Interviewer: What surface does this binder cover? The target is a metallophosphoesterase family protein from Lachnospiraceae, possibly just one domain.

Target sequence: MLFQCIADTHGQSVLLNDSADAVIILGDAGGRLYWDIKDLIMSNSRFNDKVFAILGNHDDESYIENYPWIRWMSYGEKTEICRYQVLILPYKDSPGELKNMPQVDIVFSHTPVMGLLDDSADPFHQGSREYLKYLCGKYPRMWVHGHMHISDSLRFESTLVKCVYQSETLEFL

Starting 65-residue minibinder: SPRLARMYAAFLQIVLETVFPEYAKKYLRMSEASLEEALRTSPEGRRIRRIVDQMMRRVEERERQ

Structure prediction before any mutation:
Amino acid sequence: MLFQCIADTHGQSVLLNDSADAVIILGDAGGRLYWDIKDLIMSNSRFNDKVFAILGNHDDESYIENYPWIRWMSYGEKTEICRYQVLILPYKDSPGELKNMPQVDIVFSHTPVMGLLDDSADPFHQGSREYLKYLCGKYPRMWVHGHMHISDSLRFESTLVKCVYQSETLEFL
Amino acid sequence: SPRLARMYAAFLQIVLETVFPEYAKKYLRMSEASLEEALRTSPEGRRIRRIVDQMMRRVEERERQ
Repeated sequence: MLFQCIADTHGQSVLLNDSADAVIILGDAGGRLYWDIKDLIMSNSRFNDKVFAILGNHDDESYIENYPWIRWMSYGEKTEICRYQVLILPYKDSPGELKNMPQVDIVFSHTPVMGLLDDSADPFHQGSREYLKYLCGKYPRMWVHGHMHISDSLRFESTLVKCVYQSETLEFL
Repeated sequence: SPRLARMYAAFLQIVLETVFPEYAKKYLRMSEASLEEALRTSPEGRRIRRIVDQMMRRVEERERQ
């Protein structure tokens, strides 16, 4: 499965990958992208119900009503995307406890895990301790996030942690 | 490096307090020598060290750049 993950474009365009199985928007993207996605869906109906998004820290909650062709996902939502179980973590000032959330294949979050592809010296870019606690207890196959404006990855125990900046197509087997 | 040592200690405290709270008071009150021994010889200590080492890998790479 190919997931085009998009993060932190801040109103800039990205090329949409029409070979992807799903598009995952990790926040702080902007309205231009959401209209480009409408055009993609109009020209290629297989993307109907295959474009998912979460809000970042610079996003307006009105995006949910303004761009209804996108499936906007809520904090702590567990759902299935292309046969993968996923946990969804939009931006939240004070992330709630995740210890009772089930194990999933993939976590999609806006902000990073504490100590993993974050900047612990910067309060706006330091990762979440609750995310670290969940990761170390539940071992998702992947944790994919944005926010840091870097494209990087690291293997952490059995989990691949990936930070997306602008656009990357990720393969899930 | 004194900076890397301080970052290691900070990550170790975070991991103990966040992931292993049942061991945090025991380990964080030890002398440095006793802590090194406990982390080296116990199963949870080896896991704690592995986690912190993985966090430190990116810090060390950034320092070289």

Designer: It covers a loop from M114 to S120, a helix bearing R129, L132, K133 and C136, and a strand from D152 to F156, with Y139 and E157 in nearby loops. Residues numbered above 100 are the target's; the rest belong to the binder, which binds through helices 1 and 4. Nothing here has been made or tested, so structures and outcomes are all predictions. Each round is compared with the parent, the best design so far.

Interviewer: How would Q54T with R57W change the interaction?

Designer: It is predicted to strengthen it. On helix 4, T54 keeps glutamine's contact with F156 but loses its hydrogen bond to the E157 backbone. R57 only grazes R155, and W57 finds no lasting partner. These contacts don't explain the gain. Both mutations enter the parent.

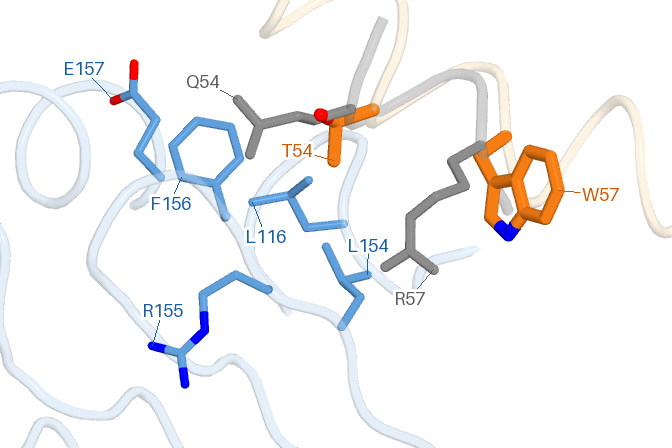
Q54T and R57W near R155, F156 and E157, with old side chains gray, new ones orange and target residues blue. Here and below, any dashes link polar atoms that lie close in one sampled model; the text counts only contacts that most of the models share.

Interviewer: Does F11A with R47L damage the interface?

Designer: Yes, predicted binding suffers badly, and no reliable pose emerges. Alanine removes the helix 1 ring lying against G115 and S120. On helix 4, leucine cannot reproduce R47's salt bridge with E157 or its hydrogen bonds to Y139 and the C136 backbone.

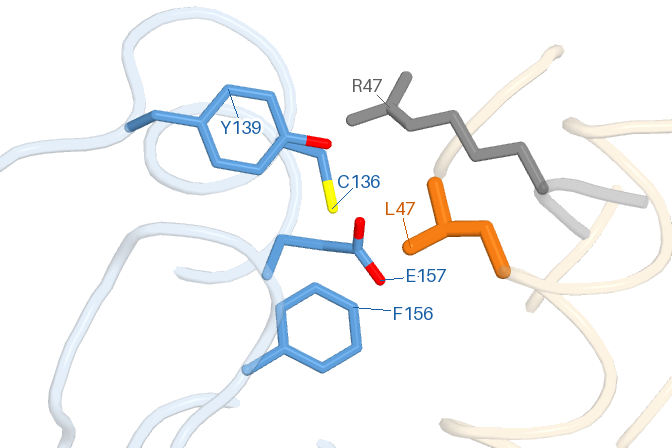
R47L near C136, Y139 and E157.

Interviewer: What happens to affinity with I51V and M55N?

Designer: Predicted affinity falls sharply, leaving the placement uncertain. On helix 4, I51 rests against F156, and M55 against G115 and L132. Shortening one and making the other polar probably undermines that hydrophobic packing.

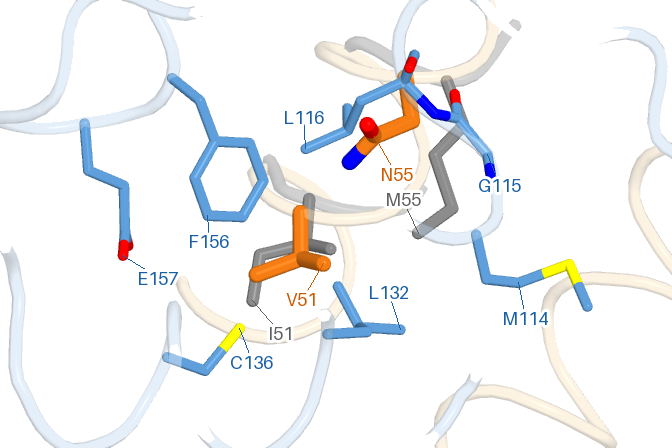
I51V and M55N laid onto the parent's pose, near G115, L132 and F156.

Interviewer: What's the outcome of I14L with M55S?

Designer: A large predicted reduction, with no dependable pose. Leucine reshapes the helix 1 side chain touching M114 and R129, while serine is probably too short and polar to replace M55.

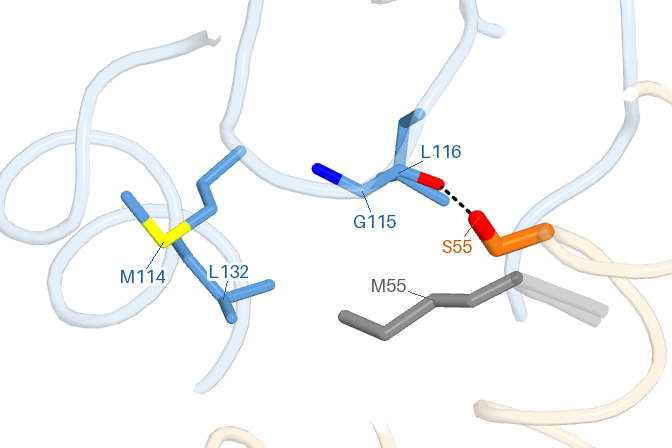
M55S near G115 and L132.

Interviewer: Identify the impact of M55I with R62W.

Designer: Computed binding strength decreases greatly. I55 keeps G115 but loses L132. Where R62 only brushes D118, tryptophan lies against D118 and D119 and hydrogen-bonds to the D118 backbone. The binder shifts, however, and R58 trades its D152 salt bridge and S153 backbone bond for the D118 backbone. The new contacts apparently don't compensate.

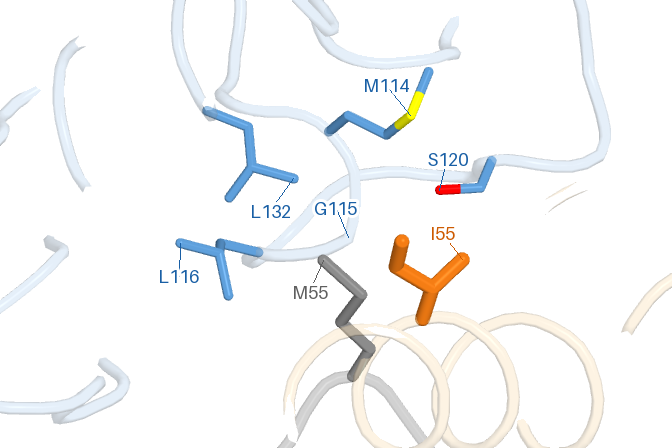
M55I near G115 and L132.

Interviewer: How would F11L with R58M change things?

Designer: The modelled interaction is much weaker. L11 has no stable hold on G115 or S120, and I14 loses M114. M58, on helix 4, meets L116, L117 and L154, but gives up arginine's polar links to D152 and S153.

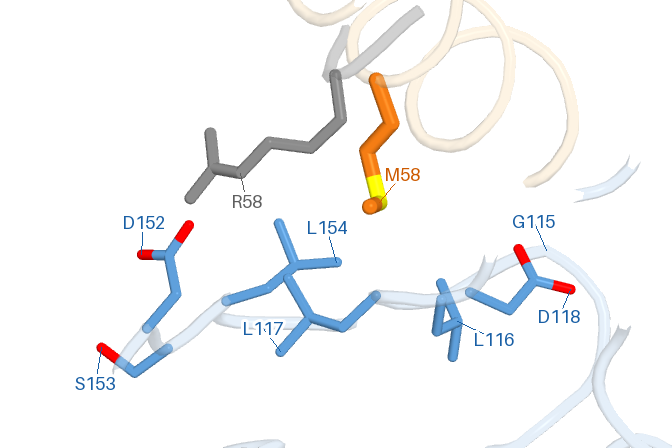
R58M near L116, L117, D152 and L154.

Interviewer: Does R47F with I51F harm the interface?

Designer: Yes, predicted binding suffers severely, and the pose is unresolved. F47 cannot make arginine's polar contacts, and a ring at 51 may crowd F156.

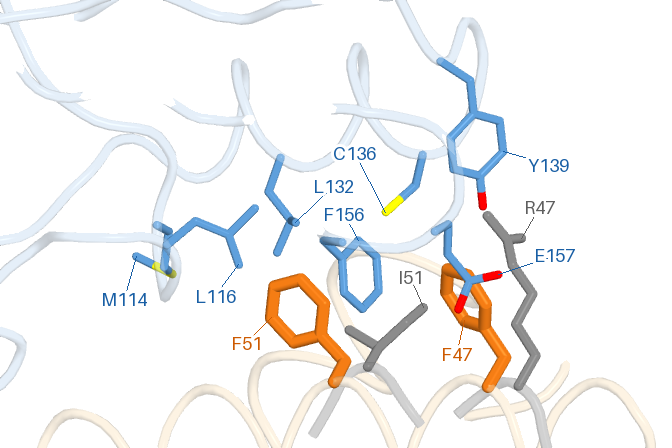
R47F and I51F near Y139, F156 and E157.

Interviewer: What happens to affinity with E17A and M55K?

Designer: Expected affinity drops steeply, without a trustworthy pose. E17, on helix 1, only skims R129 in this parent, so I suspect the charge placed beside hydrophobic L132, though neither mutation is isolated.

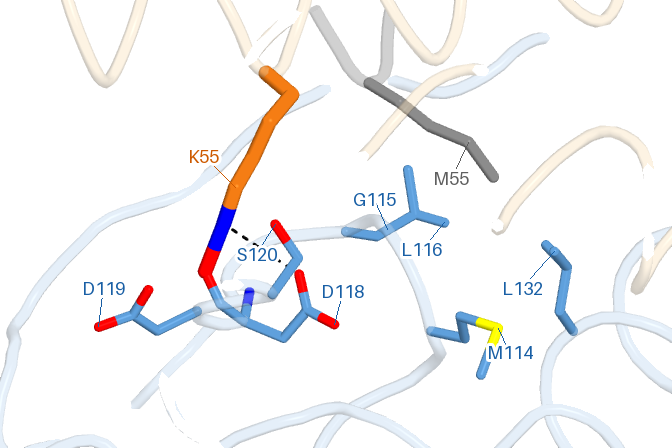
M55K near G115 and L132.

Interviewer: What's the outcome of F11H with I14D?

Designer: A predicted reduction. D14 keeps M114 and forms a salt bridge with R129, but H11 hardly reaches G115 and S120, and T54 loses F156. The charge pair may not repay the lost packing.

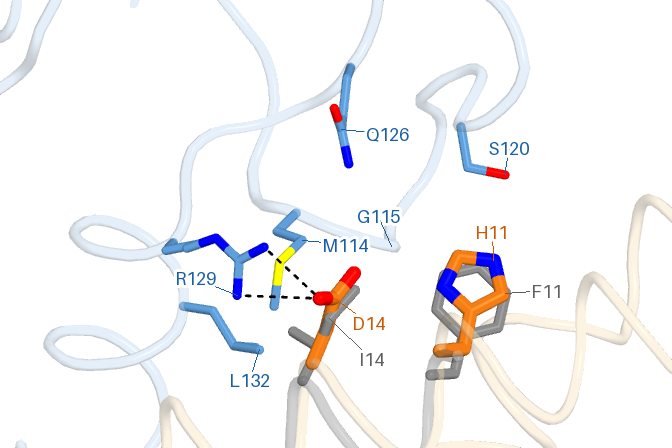
F11H and I14D near G115, S120 and R129.

Interviewer: What is the impact of T18Q with I51M?

Designer: Predicted binding strength decreases sharply. On helix 1, Q18 retains threonine's contacts with R129 and K133, while M51 keeps F156 and adds E157. Elsewhere M55 gains F156, but F11 loses S120 and R47 loses the C136 backbone. That hardly explains so large a drop.

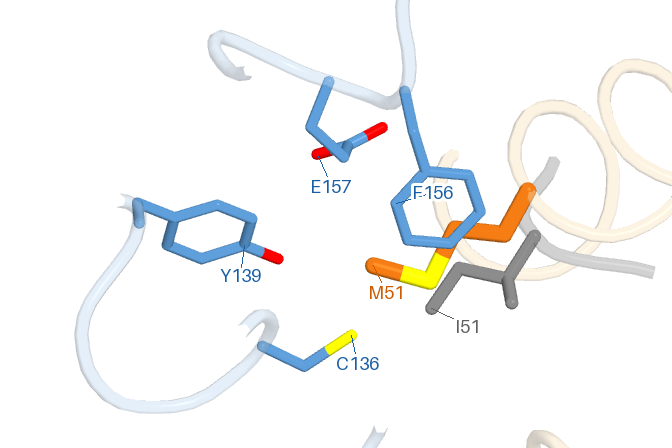
I51M near F156 and E157.

Interviewer: How would A10L with F11Y change the interaction?

Designer: It is predicted to strengthen it. Y11 preserves the ring against G115 and S120, and its hydroxyl adds a hydrogen bond to S120. That is a plausible cause, since neither A10 nor L10 holds the target, but the mutations aren't separated. Both join the parent.

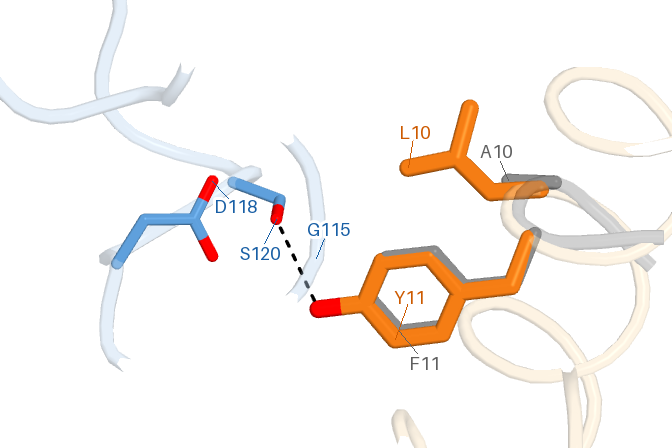
A10L and F11Y near G115 and S120.

Interviewer: Does T18Q with M55L damage the interface?

Designer: Yes, modelled binding suffers greatly. Q18 trades R129 for C136, and L55 trades G115 for F156. The binder shifts, pulling Y11 off G115 and S120 and onto L132. Even conservative-looking changes can apparently unseat helix 1.

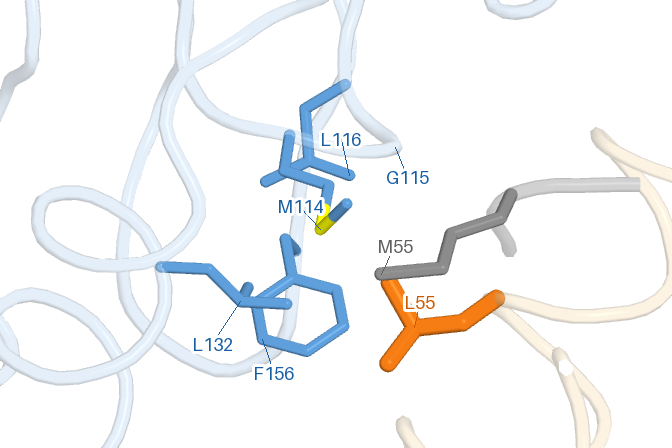
M55L near G115, L132 and F156.

Interviewer: What happens to affinity with R47M and R58E?

Designer: Predicted affinity falls. M47 loses all of arginine's steady contacts. E58 leaves D152 and S153 for L117 and L154, hydrogen-bonding to the L117 backbone. Removing positive charges opposite D152 and E157 is probably the cost.

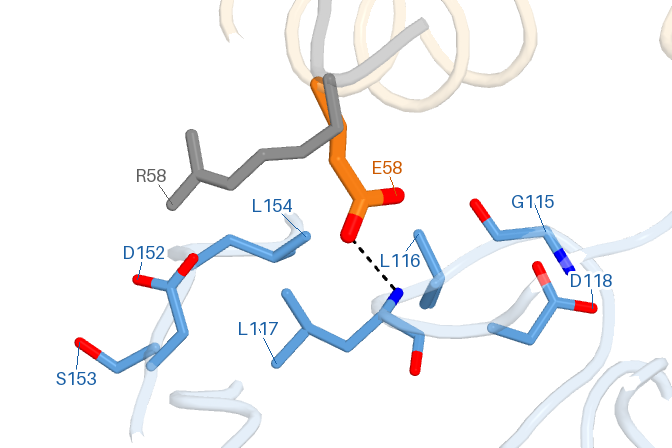
R58E near L117, D152 and L154.

Interviewer: What's the outcome of I14W with M55F?

Designer: A large computed reduction, with no convincing placement. The rings may be too bulky where I14 meets M114 and R129, or where M55 meets G115 and L132.

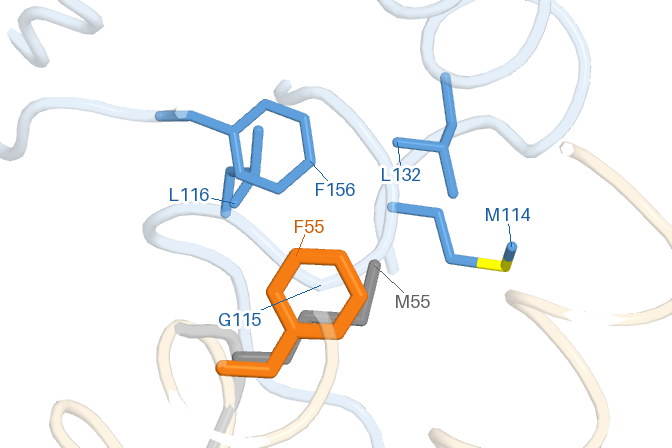
M55F near M114, G115 and L132.

Interviewer: Identify the impact of Y11D with E17A.

Designer: Expected binding strength decreases drastically, and the pose becomes uncertain. Aspartate removes the ring and puts negative charge near D118. Alanine removes the salt bridge that E17 makes with R129 in this parent.

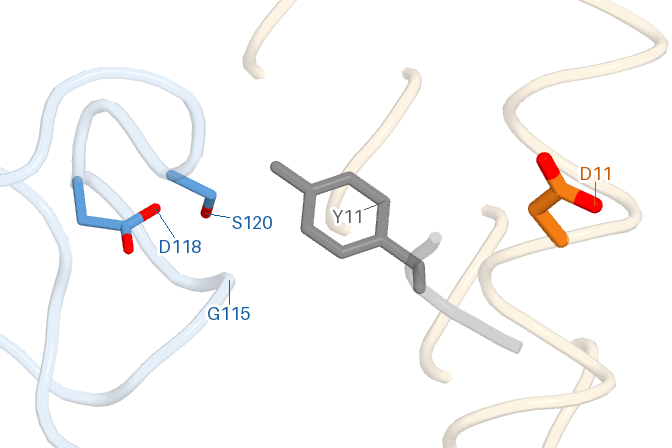
Y11D laid onto the parent's pose, near G115, D118 and S120.

Interviewer: How would R47K with I51M change the interaction?

Designer: Predicted binding likely wouldn't change, so the parent stays. K47 only brushes Y139 and E157, though it keeps the positive charge. M51 touches F156 and E157, and M55 gains L116 and F156, while I14 loses R129. Tolerance of I51M here casts suspicion on T18Q in their earlier pairing, although the parent differs.

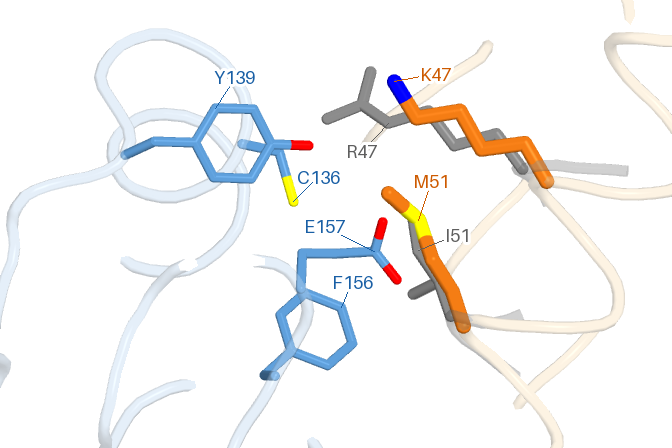
R47K and I51M near Y139, F156 and E157.

Interviewer: Does E17Q with R50N hurt the interface?

Designer: No, predicted binding roughly holds, and the parent is kept. E17's salt bridge with R129 goes, as does the one from helix 4's R50 to E157. These bridges seem dispensable, perhaps because water competes well for them.

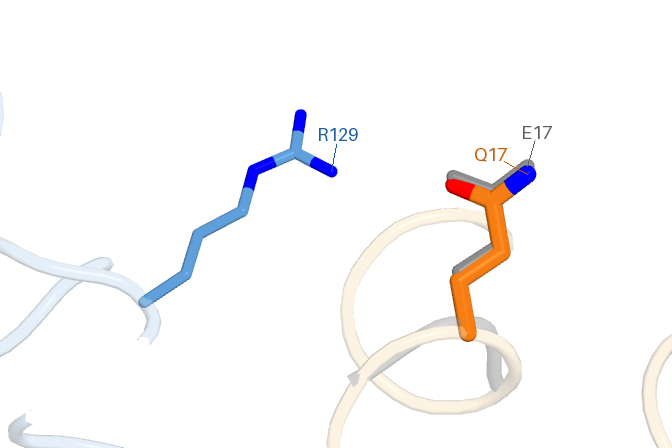
E17Q near R129.

Interviewer: What happens to affinity with R47F and R62N?

Designer: Modelled affinity falls. F47 leans against E157 without arginine's salt bridge or hydrogen bonds. N62 gives up only glancing contact with D118 and D119, so position 47 is the likelier cause.

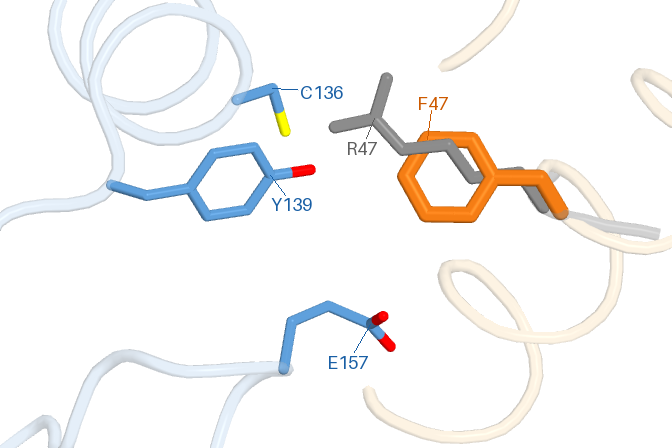
R47F near C136, Y139 and E157.

Interviewer: What's the outcome of Y11R with I14Y?

Designer: A large predicted reduction. R11 still hydrogen-bonds to S120 but loses the ring's packing, and Y14 keeps M114 but loses R129. The hydrogen bond alone seems insufficient.

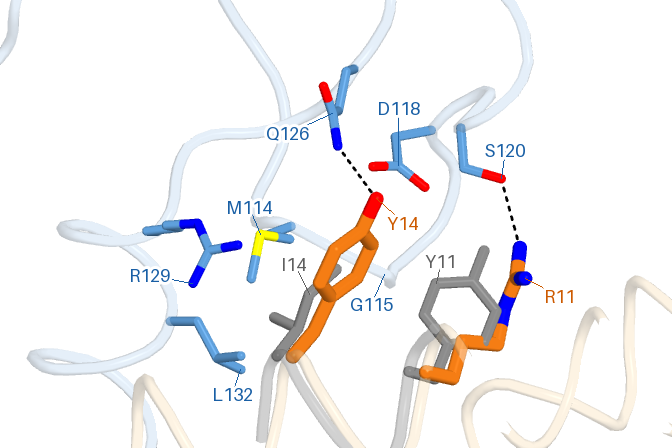
Y11R and I14Y near M114, S120 and R129.

Interviewer: Which design comes out best?

Designer: The one with A10L, F11Y, Q54T and R57W. It is predicted to bind far better than the start, with a confidently modelled interface.

Final sequence: SPRLARMYALYLQIVLETVFPEYAKKYLRMSEASLEEALRTSPEGRRIRRIVDTMMWRVEERERQ

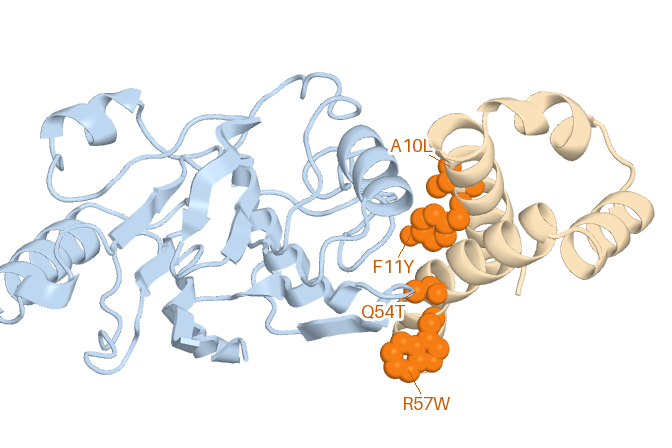
The final complex, with the target pale blue, the binder pale orange and side chains differing from the start as orange spheres.

Interviewer: What does this target want from a binder?

Designer: Mutations come in pairs, so single-position preferences are inferences. On helix 1, the predictions favor an aromatic ring at 11 against G115 and S120, preferably tyrosine. They favor isoleucine at 14 against M114 and R129, and threonine at 18 beside R129 and K133. V19, never varied, covers L132 and C136.

On helix 4, they favor flexible methionine at 55 between G115 and L132; every variant replacing it fares far worse. F156 suits isoleucine or methionine at 51, with threonine at 54. Position 47 prefers a positive charge toward E157, and 58 an arginine for D152 and S153. The salt bridges from 17 and 50 look optional.

The predictions argue against losing the ring at 11, adding bulky rings at 14, 51 or 55, and trading the positive charges at 47 and 58 for hydrophobic or acidic side chains.